Side-chain replacements in an antibody Fv modelled against ribosomal protein uS19

Target, small ribosomal subunit protein uS19: MPRSIKKGPFVDNHLIKKVEKAVAGNDKRPIKTWSRRSMIVPEMVGLTIAVHNGRLHVPVYVTENMVGYKLGEFAATRTFRGHSGDRKAKGAEESKASE

Starting Fv: VH: EVQLQESGPSLVKPSQTLSLTCSVTGDSVTLVYWNWIRKFPGNKLEYMGYIEDDGYPHYNPSLKSRISITRDTSKNQYYLQLNSVTTEDTATYYCARLTRGFGLDYWGQGTTLTVSS VL: DVLMTQTPLSLPVSLGDQASISCRSSQSLLGIFGNNYLEWYLQKPGQSPKLLIYKASNRFSGVPDRFSGSGSGTDFTLKISRVEAEDLGVYYCFQSLHFPYTFGAGTKLELK

Predicted structure:
């Protein structure tokens, strides 16, 4: 049996409230958040969520193919200069560049 | 007060491209999506995809290699193209508005398109 | 894709009867706000589909109160308390949470 769906995907409470207000008011203005760990849920599609990467809020326009990923996956935490040589990025699967 | 109407040919030959237009009047609501749905013989409905106001389309994966949805905001129109049609694409095609929170609240009257030699 | 299973596929009734149509989804339709993204549509002969119920239980504008929707998660029901002639046609459930959105196969409400 699959696990209970009572918990659902993780989304920080403050982000849930902001998304709910934006949807209810048909408000497309970017939603600022620090919640990089929150999962992208279908209710967010069509909104712009500006996710903080440690320096600034990176605007993420949410599309259907992003559902199920975490917001932080679309707001890199570090400025890249393209190629960093032969990095063995510990703890980063893909060195997905988040650092 | 929102009205949608489909227009286009009623007959298309196999392997050609189906092209339909949806004309929209009376709409001023934001956060809506402009959709294409079709009904096959036998009353089965299929959701084909939508386009957002900013022109970003989303397609049913079952159609993604053949479907294109575009819009012209100056004419208040949006369009469906379906490439390489077969007789299995014979259906009544609807355009419809999806409003977040209410669903498909306005539909066109539908246009029947037959794919036949 | 989320599979939507409607039962029955055909529902013969007499005018004045109560009618009940079931819709089950292969995945939960309960969203993060506690809403169920399940809708009911009626297509009368010669017409386009029309929205009856949204969020599982809310009647759309102009829909008579003899229509009611209920259910949550994966199991949903549409009830018509007293069928009138204008209620005849094909009823579809539709999920608008998990893209691509999907319809049930339809239930034809028809006179005995």
């Amino acid at each position: 049996m699959p696990r209970s769906i009572k918990k659902g995907p993780f989304v920080d409470n403050h982000l849930i409230k902001k998304v709910e207000k934006a949807v209810a008011g048909n408000d497309k203005r970017p939603i600022k958040t620090w919640s990089r760990r929150s999962m992208i849920v279908p209710e967010m599609v069509g909104l712009t969520i500006a996710v903080h990467n440690g320096r600034l809020h990176v605007p993420v326009y949410v599309t259907e193919n992003m559902v199920g990923y975490k917001l932080g996956e679309f707001a890199a935490t570090r400025t890249f200069r393209g190629h960093s040589g032969d990095r063995k990025a510990k703890g980063a699967e893909e060195s997905k560049a988040s650092e | 007060e929102v009205q949608l109407q489909e227009s286009g040919p009623s007959l298309v030959k196999p392997s050609q491209t189906l092209s339909l237009t949806c004309s929209v009047t009376g709409d001023s609501v934001t956060l809506v999506y402009w959709n294409w749905i079709r009904k096959f013989p036998g009353n089965k409905l299929e959701y084909m995809g939508y386009i957002e106001d900013d022109g970003y389309p989303h397609y049913n994966p079952s159609l993604k290699s053949r479907i294109s949805i575009t819009r012209d905001t100056s004419k208040n129109q949006y369009y469906l193209q379906l490439n390489s049609v077969t007789t299995e694409d014979t259906a009544t095609y609807y355009c419809a508005r999806l409003t977040r929170g209410f669903g498909l609240d306005y539909w066109g009257q539908g246009t029947t398109l037959t794919v036949s030699s | 894709d989320v599979l939507m299973t409607q039962t029955p596929l055909s529902l013969p009734v007499s005018l004045g009867d109560q009618a009940s149509i079931s819709c089950r989804s292969s995945q939960s339709l309960l969203g993060i706000f506690g809403n169920n993204y399940l809708e009911w549509y009626l297509q009368k002969p010669g017409q386009s589909p029309k929205l009856l119920i949204y969020k599982a239980s809310n009647r759309f504008s102009g829909v008579p109160d003899r229509f009611s929707g209920s259910g949550s998660g994966t199991d949903f029901t549409l009830k018509i308390s007293r069928v009138e002639a204008e209620d005849l046609g094909v009823y579809y459930c539709f999920q608008s949470l998990h893209f691509p959105y999907t319809f049930g196969a339809g239930t034809k409400l028809e006179l005995k």

The site combines hydrophobic target residues (V11, I16, V19, V41, P42) with the acidic E20, E43 and E64, loop residues N26, K28 and V45, and Y61 on a strand. Binder residues are marked HC (heavy chain) or LC (light chain) and numbered sequentially along each chain, while residues with no chain label belong to the target. All structures and binding changes are computed, not measured in the lab. The starting Fv serves as the current lead until a variant displaces it.

Trial 1 combines HC T30Y with LC I32N, L97H and F99L, and the predicted outcome is a large loss against the current lead. No reliable complex is obtained. In the lead, LC I32 in CDR-L1 rests against V11, I16, V41 and E43, LC L97 against P42, and LC F99 against E64, while HC T30 only grazes N26. Polar side chains at LC 32 and 97 plausibly suit their hydrophobic partners poorly.

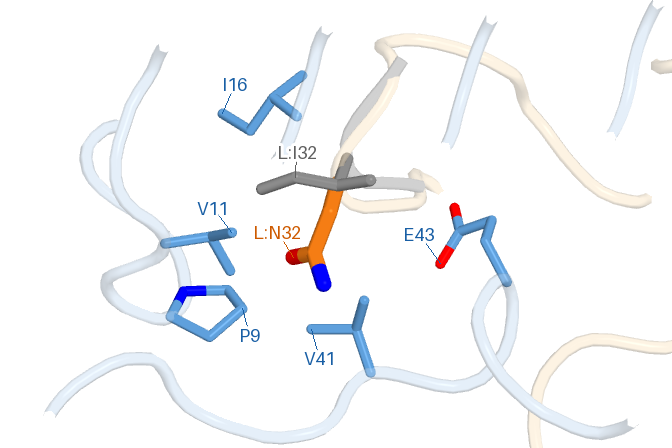
LC I32N overlaid on the earlier pose near V11, I16, V41 and E43, with the old side chain gray, the new one orange and target residues blue. Each close-up shows one of several predicted models, with close polar atoms joined by dashes; the description keeps to bonds found in a majority of the models.

Carrying HC L31Y and Y50M with LC I32M and Y37H, the trial 2 variant is predicted to bind far worse than the lead. Its placement is uncertain. Methionine cannot reproduce the hydrogen bond from HC Y50 to E64, and the other replacements alter residues lying against N26 and K28 (HC L31), the V11/I16/V41 patch (LC I32) and E43 (LC Y37).

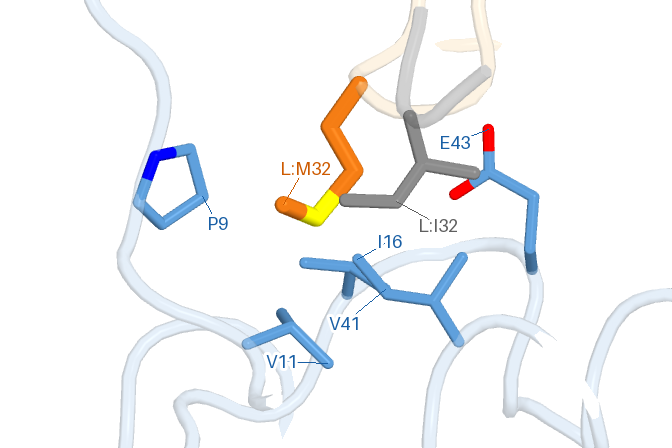
LC I32M beside V11, I16, V41 and E43.

In trial 3, HC E52F and D54V with LC I32K appear to impair predicted binding severely. The model finds no dependable pose. Both CDR-H2 side chains originally hydrogen-bond to Y61, which neither successor can do, and lysine brings a charge to the hydrophobic patch.

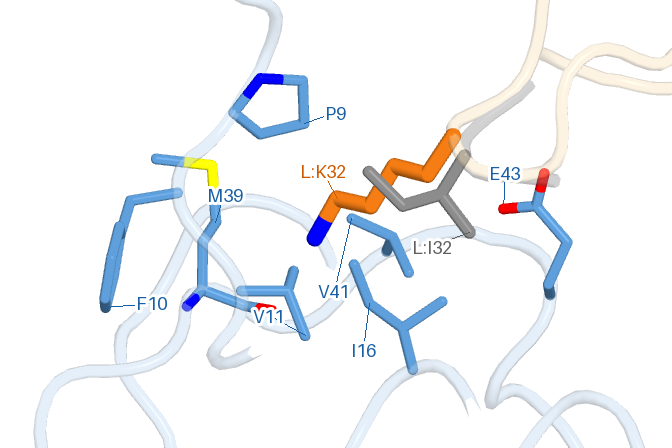
LC I32K overlaid on the earlier pose near V11, I16 and V41.

With HC E52A and R100I in place, trial 4 is expected to bind much more weakly. Alanine gives up a hydrogen bond to Y61. HC R100 in CDR-H3 only brushes P42, V45 and E64 in the lead, and with no settled pose for the variant, the contacts do little to explain so large a drop.

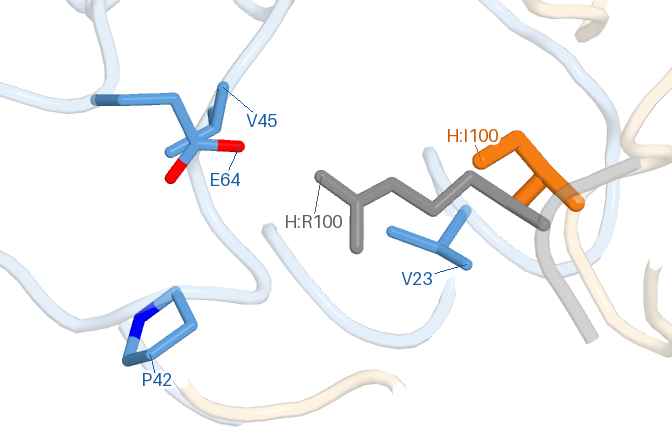
HC R100I overlaid on the earlier pose near V23, P42, V45 and E64.

Trial 5 introduces LC I32P, F33L and F99A, and its predicted binding trails the lead's by a wide margin. The complex is again unresolved. Proline lacks a backbone NH and may disrupt the main-chain hydrogen bond from LC I32 to E43. Smaller side chains also succeed LC F33, which covers I16, V19, E20 and E43, and LC F99 beside E64.

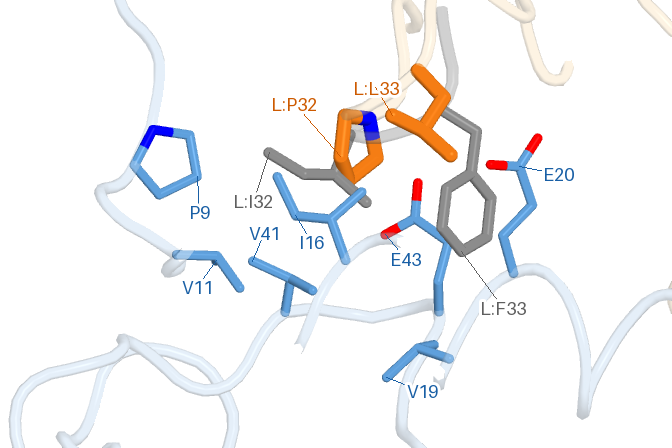
LC I32P and F33L overlaid on the earlier pose near V11, I16, V19 and E43.

With HC Y33F and G101K in trial 6, the modelled interaction gains strength over the lead. Removing the HC 33 hydroxyl ends a hydrogen bond to the V45 backbone and leaves only a glancing contact, while HC 101 has no persistent target contact before or after. These contacts do not explain the gain, although elsewhere HC R100 now hydrogen-bonds to the P42 backbone and HC D54 forms a salt bridge with K28. Both replacements are carried forward in the new lead.

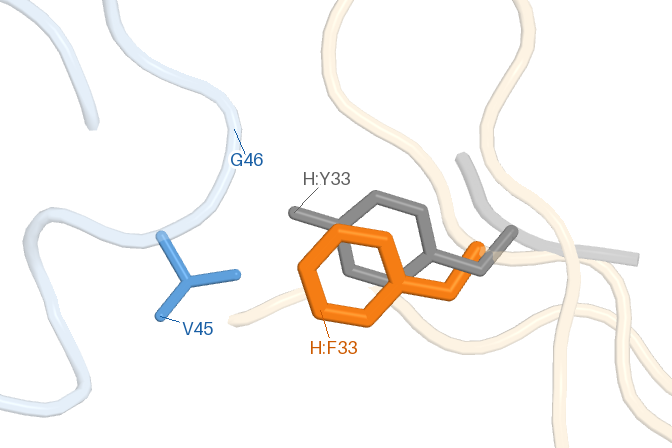
HC Y33F beside V45 and G46.

For HC L31T and D54Y in trial 7, the computed result is a loss. HC L31 in CDR-H1 reaches V23, N26, K28, G46 and L47, whereas the smaller, polar threonine just skims K28. Tyrosine at HC 54 lies against Y61 but gives up both the hydrogen bond to it and the K28 salt bridge. LC Y37 also loses a hydrogen bond to E43.

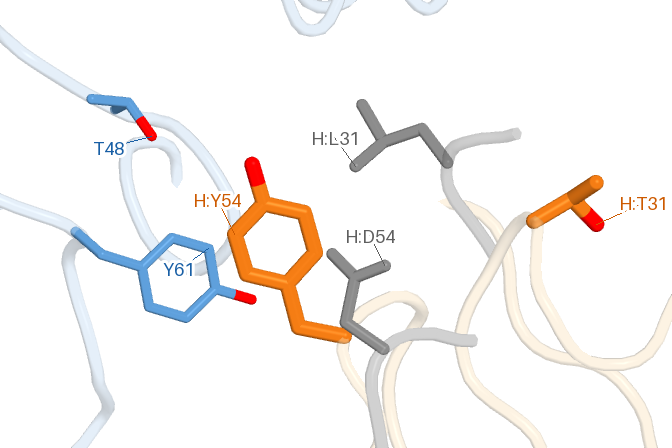
HC L31T and D54Y near T48 and Y61, with the old binder overlaid on the new pose.

Bearing LC I32L and F33V, the trial 8 variant is predicted to bind far worse than the lead. Leucine keeps the hydrophobic patch and the backbone hydrogen bond but no longer packs against E43. Valine gains a main-chain hydrogen bond to E43, yet of the phenylalanine's packing against I16, V19, E20, V23 and E43, only E20 remains. It is probably too short to cover this helix face. HC L31 also parts from L47.

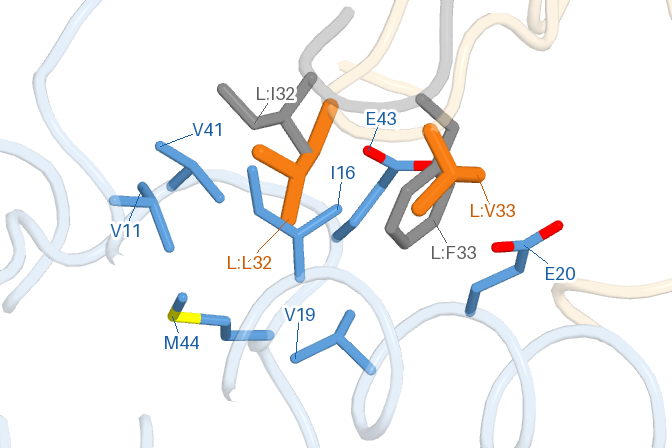
LC I32L and F33V beside V11, I16, V19, E20 and E43.

HC L31S and R100V, in trial 9, appear to weaken modelled binding sharply. No credible pose emerges. Serine offers little surface to replace the leucine's broad packing, and valine is unlikely to match the arginine's reach to V23 and the P42 backbone.

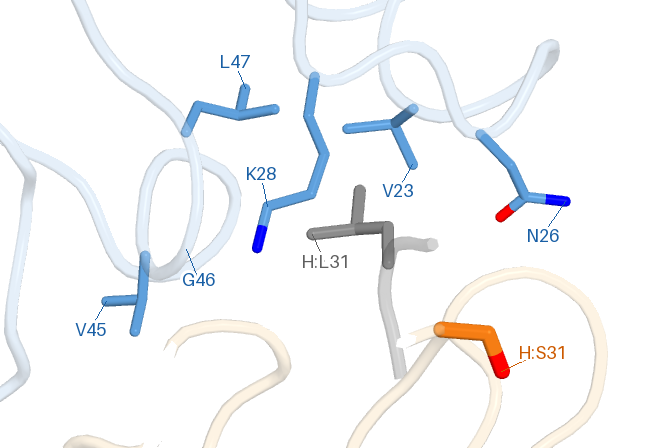
HC L31S overlaid on the earlier pose near V23, N26, K28, G46 and L47.

With HC E52L and D54N and LC F33L, trial 10 is expected to bind better. HC L52 packs against Y61 without the former hydrogen bond, while HC N54 both packs and hydrogen-bonds there, giving up the K28 salt bridge. Neutral side chains may suit this aromatic partner. LC L33 releases I16 and V23 but, unlike valine, retains V19, and it adds a backbone hydrogen bond to E43 as LC I32 stops packing there. All three replacements enter the lead, with their separate effects unknown.

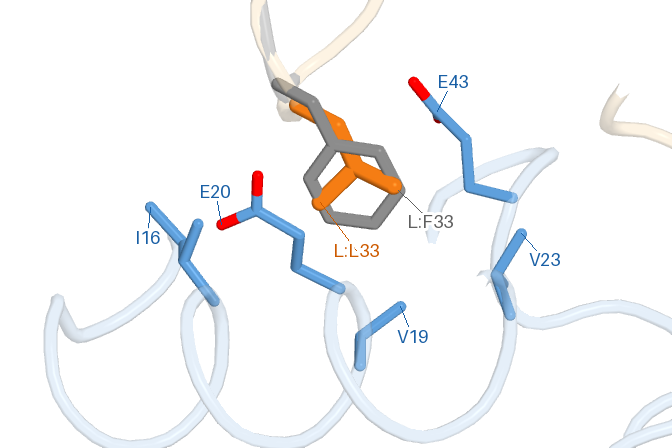
LC F33L beside I16, V19, E20, V23 and E43.

Trial 11 makes HC Y56W and R100W, and predicted binding falls far behind the lead's. The variant cannot be placed with confidence. Tryptophan may crowd the position of HC Y56 against Y61 and T63, and at HC 100 its rigid ring may not reproduce the hydrogen bond to the P42 backbone.

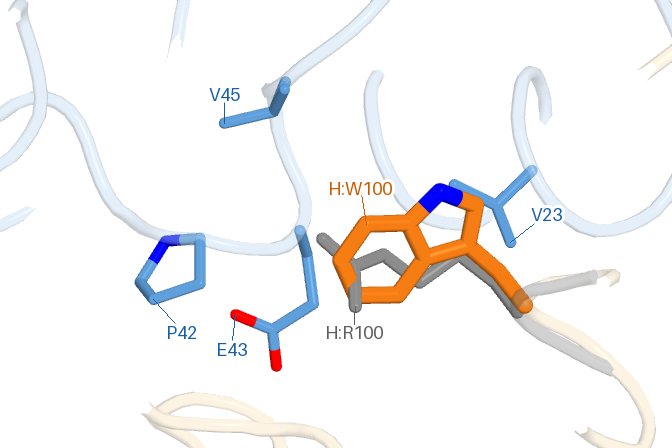
HC R100W overlaid on the earlier pose near V23, P42 and E43.

With HC Y50H and Y56L and LC I32V and L33H in trial 12, the modelled interaction loses much of its strength. No clear pose results. Histidine at HC 50 may fall short of E64, HC 56 loses its ring beside Y61 and T63, and CDR-L1 presents less hydrophobic surface to V11, I16 and V19.

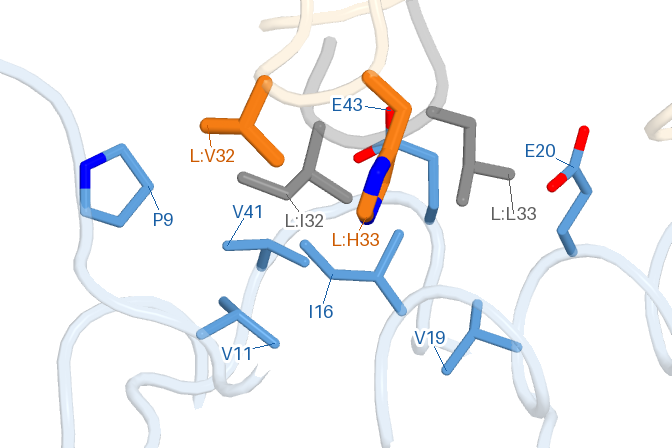
LC I32V and L33H overlaid on the earlier pose near V11, I16, V19 and E43.

For HC F33M with LC I32R, Y37N and F99N in trial 13, the prediction is a large loss. The binding geometry is undetermined. Arginine puts a charge at the hydrophobic patch, and the asparagines remove rings that lie against E43 and E64, probably costing LC 37 its hydrogen bond too. HC F33 has only a marginal V45 contact to lose.

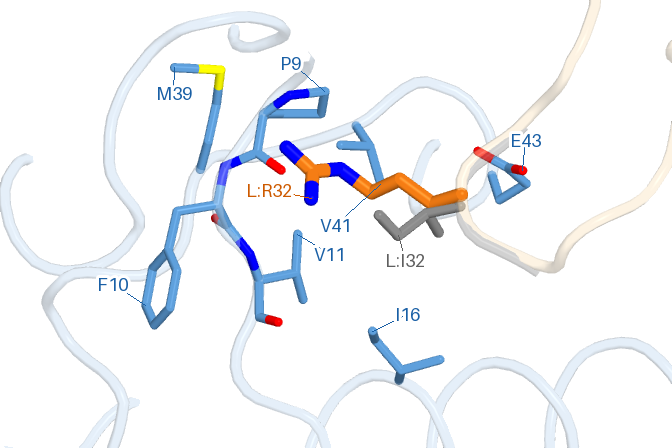
LC I32R overlaid on the earlier pose near V11, I16, V41 and E43.

Carrying HC T30G, L31V and H58S with LC N35H, the trial 14 variant is predicted to bind better than the lead. Glycine sheds the threonine's packing against N26 and K28 but hydrogen-bonds to N26 backbone to backbone. HC V31 touches L47 as well as G46, which the leucine alone contacts in the preceding lead, suggesting a closer CDR-H1 fit. HC S58 keeps E64 but releases T63, and LC 35 stays without a steady contact. All four replacements are retained, though none is tested alone.

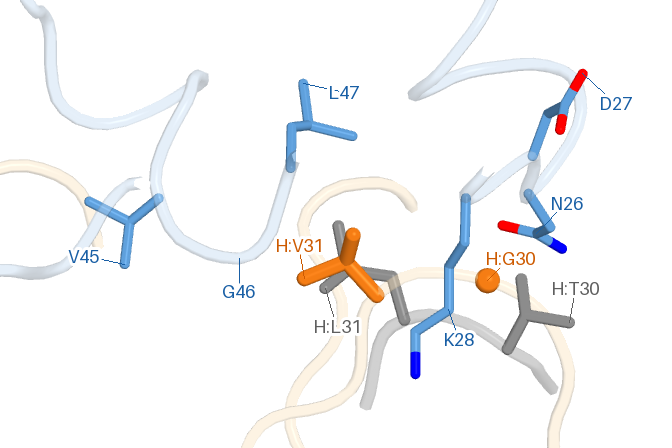
HC T30G and L31V beside N26, K28, G46 and L47.

In trial 15, HC G30K, Y56F and R100S with LC L33F appear to reduce predicted binding greatly. HC K30 adds contacts with K28, though it brings like charges together, and HC F56 touches Y61 as well as T63. LC F33 regains I16 but loses V23 and its backbone hydrogen bond to E43. HC V31 shifts from G46 toward N26 and K28, and LC I32 packs against E43 again. HC S100 scarcely reaches V23 and forfeits the arginine's E43 packing and P42 hydrogen bond, a plausible contributor to the loss.

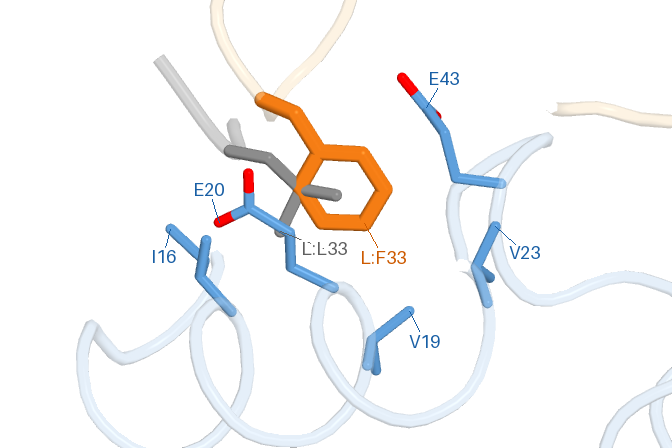
LC L33F beside I16, V19, E20, V23 and E43.

The best design is the trial 14 variant, predicted to bind far better than the start. It carries HC T30G, L31V, Y33F, E52L, D54N, H58S and G101K, and LC F33L and N35H.

Final Fv: VH: EVQLQESGPSLVKPSQTLSLTCSVTGDSVGVVFWNWIRKFPGNKLEYMGYILDNGYPSYNPSLKSRISITRDTSKNQYYLQLNSVTTEDTATYYCARLTRKFGLDYWGQGTTLTVSS VL: DVLMTQTPLSLPVSLGDQASISCRSSQSLLGILGHNYLEWYLQKPGQSPKLLIYKASNRFSGVPDRFSGSGSGTDFTLKISRVEAEDLGVYYCFQSLHFPYTFGAGTKLELK

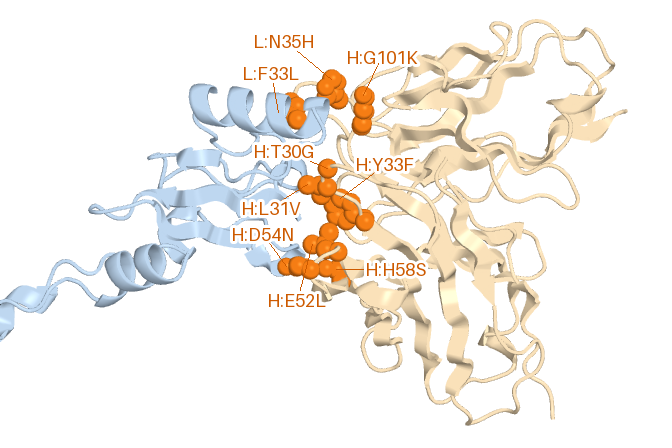
The final complex, with the target pale blue, the binder pale orange and side chains that differ from the start as orange spheres.

The predictions favor hydrophobic CDR-L1 side chains, with isoleucine at LC 32 against V11, I16 and V41 and leucine at LC 33 against V19, E20 and V23, both hydrogen-bonding to E43 through their backbones. They favor arginine at HC 100 to reach the P42 backbone, and tyrosines at LC 37 and HC 50 to hydrogen-bond with E43 and E64. Around Y61, the preferred combination is a neutral HC L52 and N54, with neighbouring HC D53 pairing with K28. Compact HC G30 and V31 suit N26, G46 and L47, while HC F33, HC Y56, LC L97 and LC F99 cover V45, T63, P42 and E64, respectively. The predictions argue against small polar residues at HC 31, valine at LC 33, and any tested replacement of LC I32 or HC R100. Because every trial changes several positions, these preferences are inferences from combinations.